Designing a minibinder against phosphoglycerate mutase

Target, phosphoglycerate mutase from Acetobacteraceae: MIVLRHCESEFNRLFTATRRDPGIADPPLSAHGHTQAEGLVQALAGQTIQRIIVSPFTRTLQTAAPVARALGLRPSVHPLIRERAAFSCDVGSPPAQLALAWPELDFSGLEETWWTTGIESPENVEERARIFRAEMSASPHWRNTLVVSHWGFLIAFTAASMENGSWRRIDPTEPLPAP

Starting binder: NERRAALLRTAAYFLRLHIHEKGPDASEEAYQLLEKLRAAAKSPDPAEQKRAAREYVEFMEGEFEEAERKGEKIDSGNAHIFLAIDQLKEEFGL

Modelled complex:
């Protein structure tokens, strides 16, 4: 499978300027983040992608959109791959609001508050990653799946830190590295 | 208090990731601090908790200053660590 960390968001951009939590819930991509997301169409052109799984956060939806459009794919929304809750950006948007912004996507499986409230424990994010790894390992289509997620979740899933807009191939049938 | 314990567990988690990324270059100070943070997260002693929080903030700020002196780029992943430092400073009055 391919794992992709979302492109630069307004939260990331403002944090770089101030080194403080800017207090923005569910931030969109920055202008640079949108340029990065358009660039992924060419960067991933050599990869076989037949399925896209995306976190319900606006920044991951927007990151996936150019690739999804270019491939004629409809991303499936998955709450397990959401970011580790710790900051203002980890407050999501309700499913009704997401459905208005993304009428082509299905949010009907999401609870009203699908994001974790407060500070999520490391054990919780590691459990979500283990459950999702089991789902991907059991899927006959995992090789040709693009997963669009976040820094903290992808550390729990891959044991490595990833930059905004970066991607790598991963085998979900291999054991998670020891911490 | 639950928030203090959660913030110290977060600091220990990020320090563990930092140690892993450093590999053989990880300092003995980092390993000792990791054990202090884990102990402080379980401690009823507010002074132990505050001391561990201060040591983490000072250690990680020193690591970022060293990286900047070497011309290393601070990526967006480091934003999470900076934000955790800010939460510790606010909670513990650092």
């Amino acid at each position: 499978m391919i794992v992709l960390r979302h492109c630069e968001s307004e939260f990331n951009r403002l944090f770089t300027a101030t080194r403080r939590d800017p207090g923005i819930a569910d931030p969109p991509l920055s202008a640079h983040g949108h340029t990065q997301a358009e660039g992924l169409v060419q960067a991933l052109a050599g990869q076989t992608i037949q399925r896209i799984i995306v976190s319900p956060f606006t920044r991951t939806l927007q990151t996936a959109a150019p690739v999804a459009r270019a491939l004629g794919l409809r991303p499936s929304v998955h709450p397990l791959i959401r970011e580790r809750a710790a900051f203002s950006c980890d407050v999501g948007s309700p499913p009704a609001q997401l459905a208005l912004a993304w009428p082509e996507l299905d949010f009907s499986g999401l609870e009203e508050t699908w994001w974790t409230t407060g500070i999520e424990s490391p054990e919780n994010v590691e459990e979500r990653a283990r459950i999702f790894r089991a789902e991907m390992s059991a899927s006959p289509h995992w090789r040709n799946t693009l997963v669009v997620s976040h820094w903290g979740f992808l550390i729990a899933f891959t044991a490595a830190s990833m930059e905004n807009g970066s991607w790598r191939r991963i085998d979900p049938t291999e054991p998670l590295p020891a911490p | 208090n639950e928030r203090r314990a959660a913030l110290l567990r977060t600091a220990a988690y990020f320090l563990r990731l930092h140690i892993h990324e450093k590999g053989p270059d990880a300092s003995e100070e980092a390993y000792q601090l990791l054990e202090k943070l884990r102990a402080a997260a379980k401690s009823p002693d507010p002074a132990e908790q505050k001391r561990a929080a201060r040591e983490y903030v000072e250690f990680m700020e020193g690591e970022f200053e060293e990286a900047e002196r070497k011309g290393e780029k601070i990526d967006s992943g480091n934003a999470h660590i900076f934000l955790a430092i800010d939460q510790l400073k606010e909670e513990f009055g650092l």

All structures and binding effects described here are computed predictions, not measurements.

What does the binder substitution Ile81Pro do?

Prediction: Ile81Pro is predicted to diminish binding. Ile81, in binder helix 4, has no steady target contact, yet the variant cannot be placed reliably on the target. Proline lacks a backbone amide hydrogen and probably disrupts the helix.

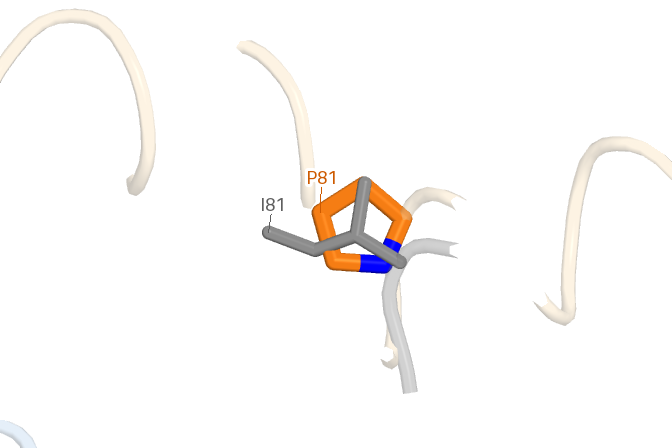
Ile81Pro, with the old side chain gray and the new one orange; target residues, blue in other close-ups, are too distant to appear. These views use one predicted model apiece and draw its polar contacts as dashes; the text goes by what most predictions agree on, which may be fewer bonds.

How does His80Tyr+Phe82Lys compare with the starting design?

Prediction: It is a far poorer predicted binder, with no dependable binding pose. In helix 4 of the parent, the best design so far, His80 lies against target Phe87 and Trp151, and Phe82 against target Phe15 and Arg19. Tyrosine may crowd the first site, or lysine may repel Arg19 at the second.

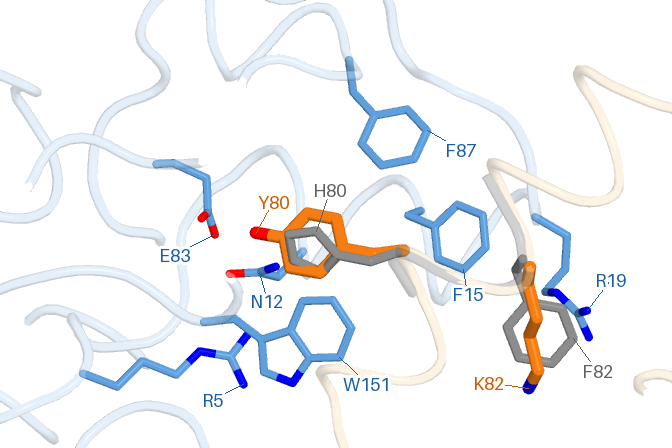
His80Tyr+Phe82Lys with target Phe15, Arg19, Phe87 and Trp151.

What follows from Ser76Lys+Leu83His, also in helix 4?

Prediction: Predicted binding is greatly reduced, and the pose is uncertain. The parent's Ser76 hydrogen-bonds to target Arg5 and Asn164, while its Leu83 nestles among target Phe11, Phe15, Asp21 and Phe87. A positive charge near arginine or a polar ring in that largely hydrophobic patch could be responsible.

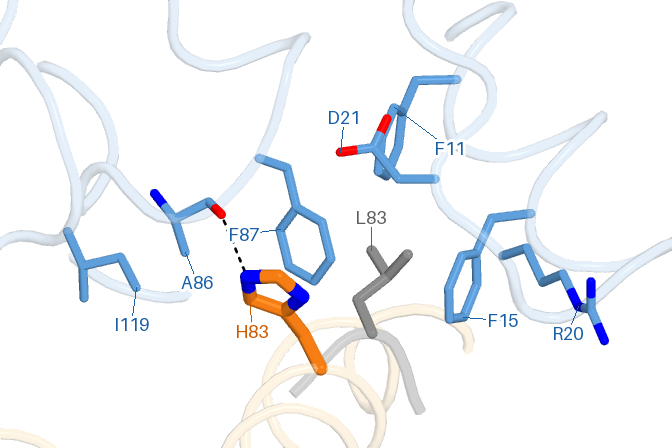
Leu83His with target Phe11, Phe15, Asp21 and Phe87.

How does Lys42Ala+Gln87Leu fare?

Prediction: This variant comes out behind and has no convincing pose. Binder Lys42, in helix 2, has no lasting target contact, whereas Gln87, in helix 4, hydrogen-bonds to the backbone of target Ala86 and touches target Phe87. A leucine side chain cannot make that bond, which may contribute.

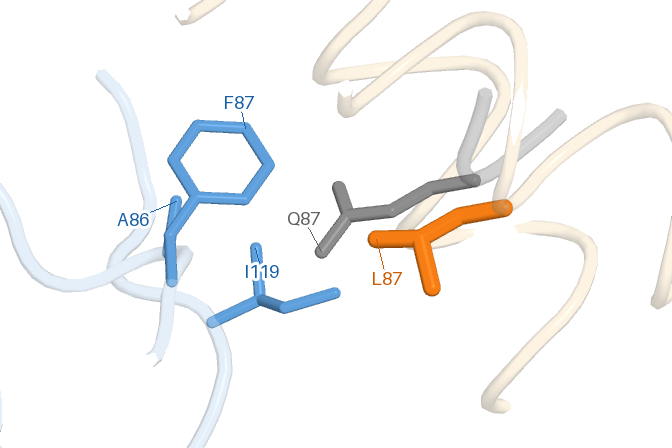
Gln87Leu with target Ala86, Phe87 and Ile119.

What about Ser76His alone?

Prediction: Predicted binding is essentially unchanged, so the starting design remains the parent. Serine's hydrogen bonds to target Arg5 and Asn164 give way to glancing contact with Thr16 and Asn164. Gains elsewhere may compensate, including a salt bridge from binder Arg9 to target Glu123.

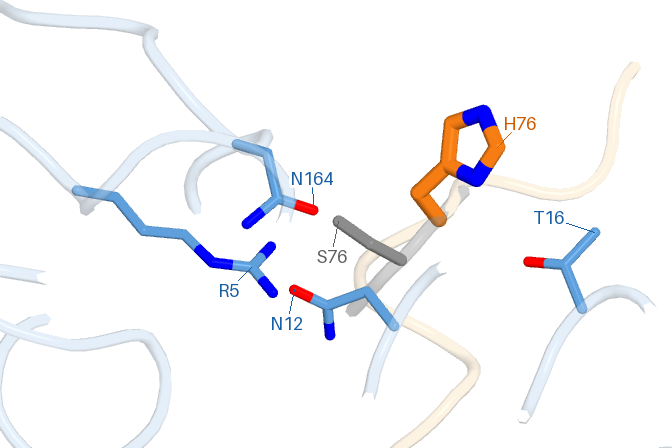
Ser76His with target Arg5, Asn12, Thr16 and Asn164.

What does Leu17Phe do in helix 1?

Prediction: Leu17Phe is predicted to boost binding and is carried forward. Leucine touches only target Ile155, while phenylalanine also reaches Ala159, Ala160 and Ser161. The broader ring seems to cover this mostly nonpolar surface well enough to outweigh lost salt bridges to target Arg19 and Arg20.

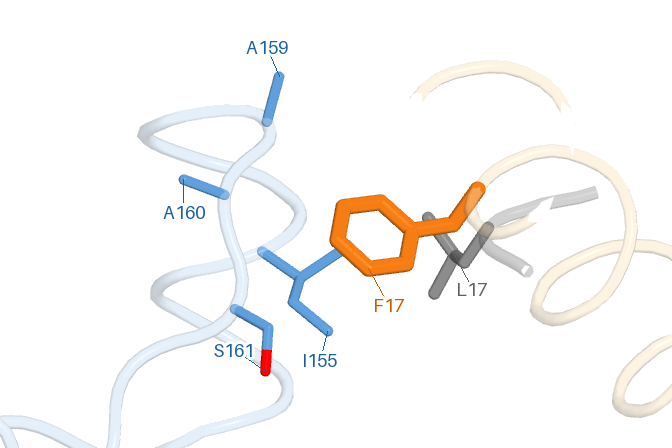
Leu17Phe with target Ile155, Ala159, Ala160 and Ser161.

How does Tyr13Asn+Asp75Ala compare with this parent?

Prediction: It is less likely to bind, by the model. In helix 1, Tyr13 rests on target Pro122 and Glu126, but asparagine reaches only Pro122. In a binder loop, Asp75 presses against the like-charged target Glu163, which alanine merely grazes. Lost packing may cost more than relieving the repulsion gains.

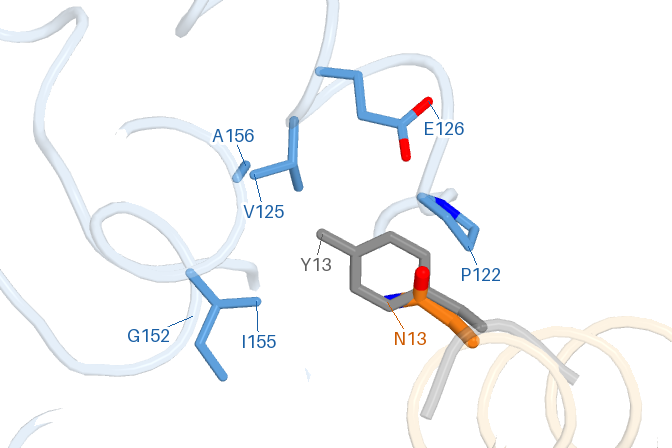
Tyr13Asn with target Pro122, Val125 and Glu126.

What is the effect of Gln87Trp?

Prediction: The variant falls far behind, and no reliable pose emerges. Glutamine's hydrogen bond to the backbone of target Ala86 is presumably lost, and the bulky indole may fit poorly beside target Phe87.

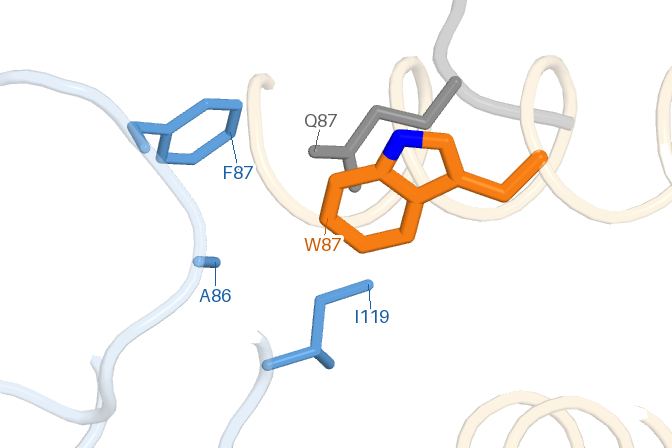
Gln87Trp with target Ala86, Phe87 and Ile119.

What happens with Ser76Asp+Asn78Asp in helix 4?

Prediction: Predicted binding is greatly improved, and this variant becomes the parent. Where serine hydrogen-bonds to the backbone of target Asn164, Asp76 forms a salt bridge with target Arg5 and a hydrogen bond with target Asn12. Binder position 78 has no steady contact before or after. The pose shifts, moving helix 1 off target Ile119 and bringing binder Thr10 onto target Pro122 and binder Phe14 onto target Arg84. Charge pairing and repositioning may both help, but neither substitution is tested alone.

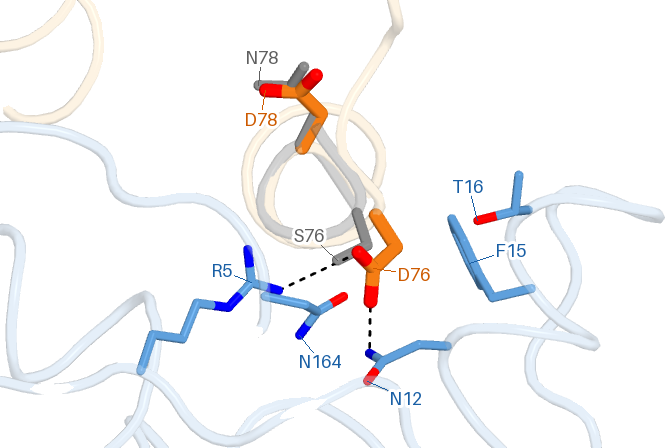
Ser76Asp+Asn78Asp, with the old binder laid onto the new pose, near target Arg5, Asn12 and Asn164.

How does Phe14Ile+Asp75Leu fare?

Prediction: It is a much poorer predicted binder. In helix 1, Phe14 lies against target Arg84 and Trp151, while isoleucine holds no steady contact. Binder Asp75 now pairs with target Arg5, and leucine trades that salt bridge for contacts with target Trp151 and Ser161 as the pose shifts. Losing either the ring or the charge could explain the decline.

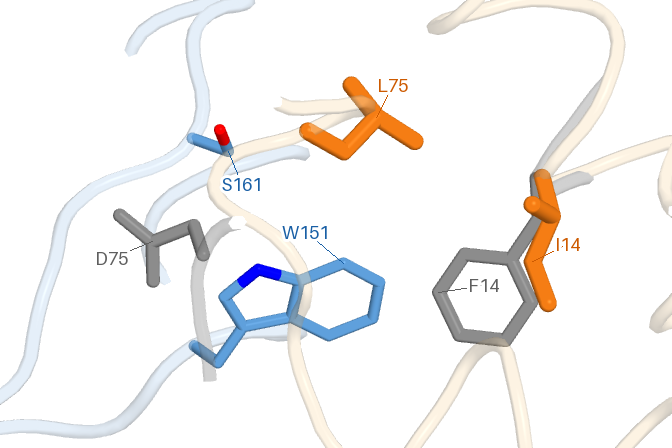
Phe14Ile+Asp75Leu, with the old binder laid onto the new pose, near target Trp151 and Ser161.

What does Asp76Gln+His80Ser do?

Prediction: The pair is predicted to diminish binding sharply. Gln76 still touches target Asn12 but lacks aspartate's salt bridge and hydrogen bond. His80 fits among target Glu83, Arg84, Phe87 and Trp151 and hydrogen-bonds to Arg84, whereas serine reaches only Trp151, probably leaving this site underfilled.

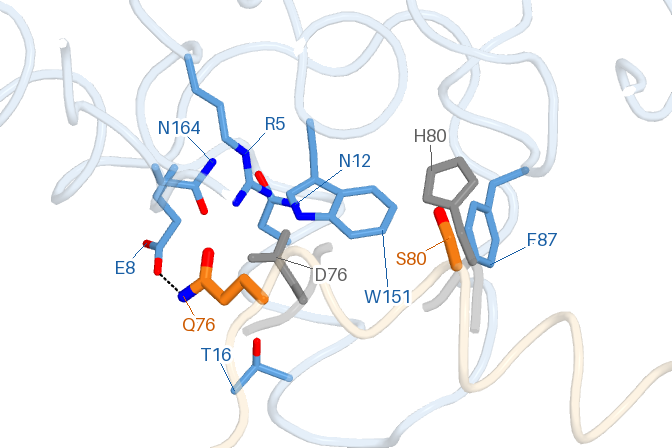
Asp76Gln+His80Ser with target Arg5, Asn12, Phe87 and Trp151.

What if Phe17Leu restores the original leucine?

Prediction: Predicted binding is greatly reduced. Leucine keeps the contact with target Ile155 but loses Ala159, and the pose shifts, breaking the salt bridge between binder Arg9 and target Glu123. This single reversal supports the inference that the ring's extra reach matters.

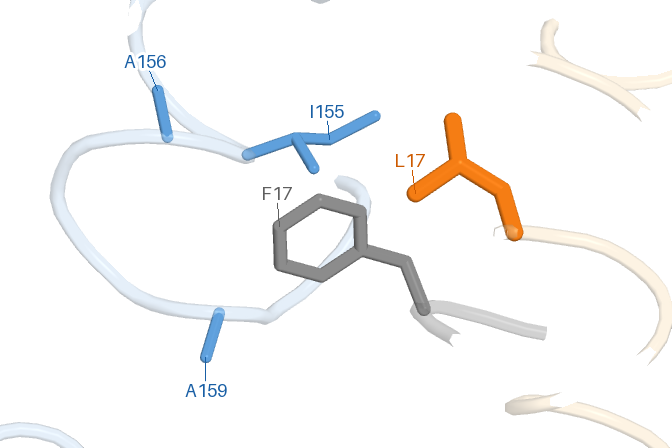
Phe17Leu with target Ile155, Ala156 and Ala159.

How does Asp76Ala+Leu83Pro compare with the parent?

Prediction: It comes out far behind. Ala76 touches target Asn12 without aspartate's bonds to that residue and Arg5. Leu83 now spans target Ala86, Phe87 and Ile119, of which proline retains only Phe87. Proline may also distort helix 4, consistent with binder Ile81 losing contact with target Trp151.

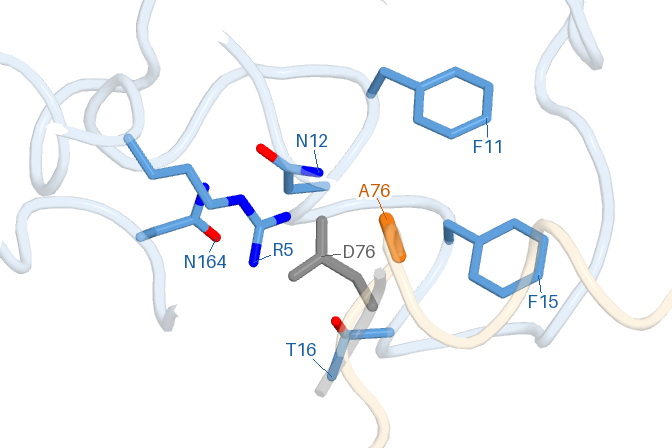
Asp76Ala with target Arg5, Asn12 and Asn164.

What follows from Phe14Trp+Phe82Tyr?

Prediction: By the model, this variant is much less likely to bind. Trp14 keeps target Trp151 but exchanges Arg84 for Ile155, while Tyr82 keeps target Phe15 and adds a hydrogen bond to Arg19. These local contacts do not explain the decline. The larger rings may drive the accompanying pose shift, which separates binder Thr10 from target Pro122 and binder His20 from target Ala159.

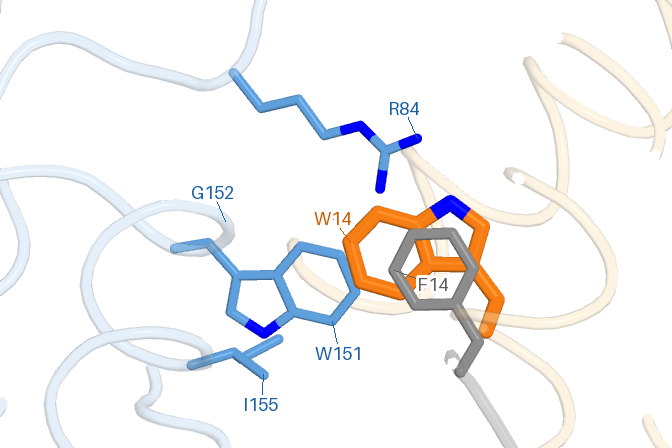
Phe14Trp with target Arg84, Trp151 and Ile155.

What is the effect of Asp76Ser+Gln87Glu?

Prediction: This is a better predicted binder, and both substitutions are kept. Ser76 replaces the salt bridge to target Arg5 with a hydrogen bond and still bonds to target Asn12. Binder residue 87 only brushes target Ile119 before and after, and binder Glu68 loses a salt bridge to target Arg19. The contacts leave the gain unexplained, but position 76 evidently need not be charged in this design.

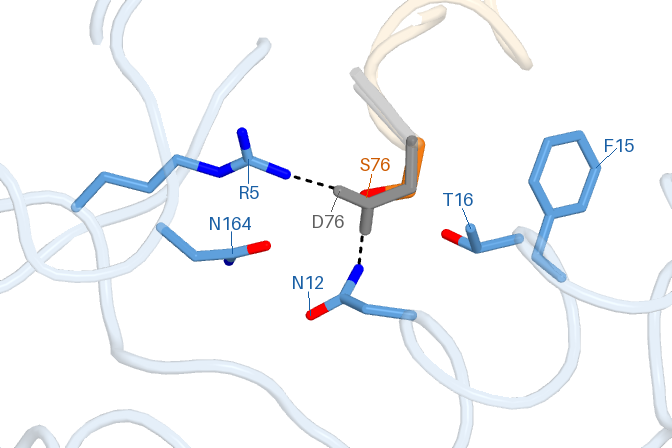
Asp76Ser with target Arg5, Asn12 and Asn164.

The best design overall carries Leu17Phe+Asn78Asp+Gln87Glu and is a far better predicted binder than the start: NERRAALLRTAAYFLRFHIHEKGPDASEEAYQLLEKLRAAAKSPDPAEQKRAAREYVEFMEGEFEEAERKGEKIDSGDAHIFLAIDELKEEFGL

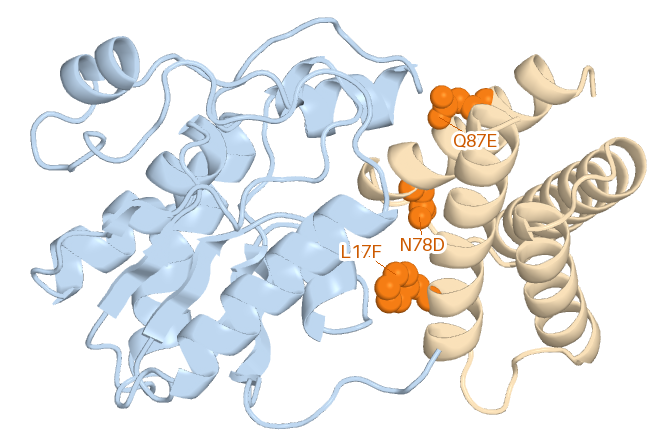
The final complex, with the target pale blue, the binder pale orange and side chains that differ from the start as orange spheres.

The predictions favor an interface carried by binder helices 1 and 4. In helix 1, the clearest preference is phenylalanine over leucine at position 17, covering target Ile155 and Ala159. Paired substitutions suggest, less firmly, keeping binder Tyr13 against target Pro122 and Glu126, and binder Phe14 against target Arg84 and Trp151.

In and beside helix 4, the favored design meets target Arg5 with Asp75 and a short hydrogen-bonding residue at 76, serine or aspartate. Binder His80 sits by target Arg84 and Trp151, while hydrophobic Phe82 and Leu83 cover target Phe15 and Phe87. Acidic residues at binder positions 78 and 87 accompany predicted gains, although neither is tested alone or makes substantial contact. The predictions argue against proline in helix 4 and large hydrophobic residues at 87. More tentatively, they disfavor lysine near the target's arginines and resizing the binder's rings at 14 and 80.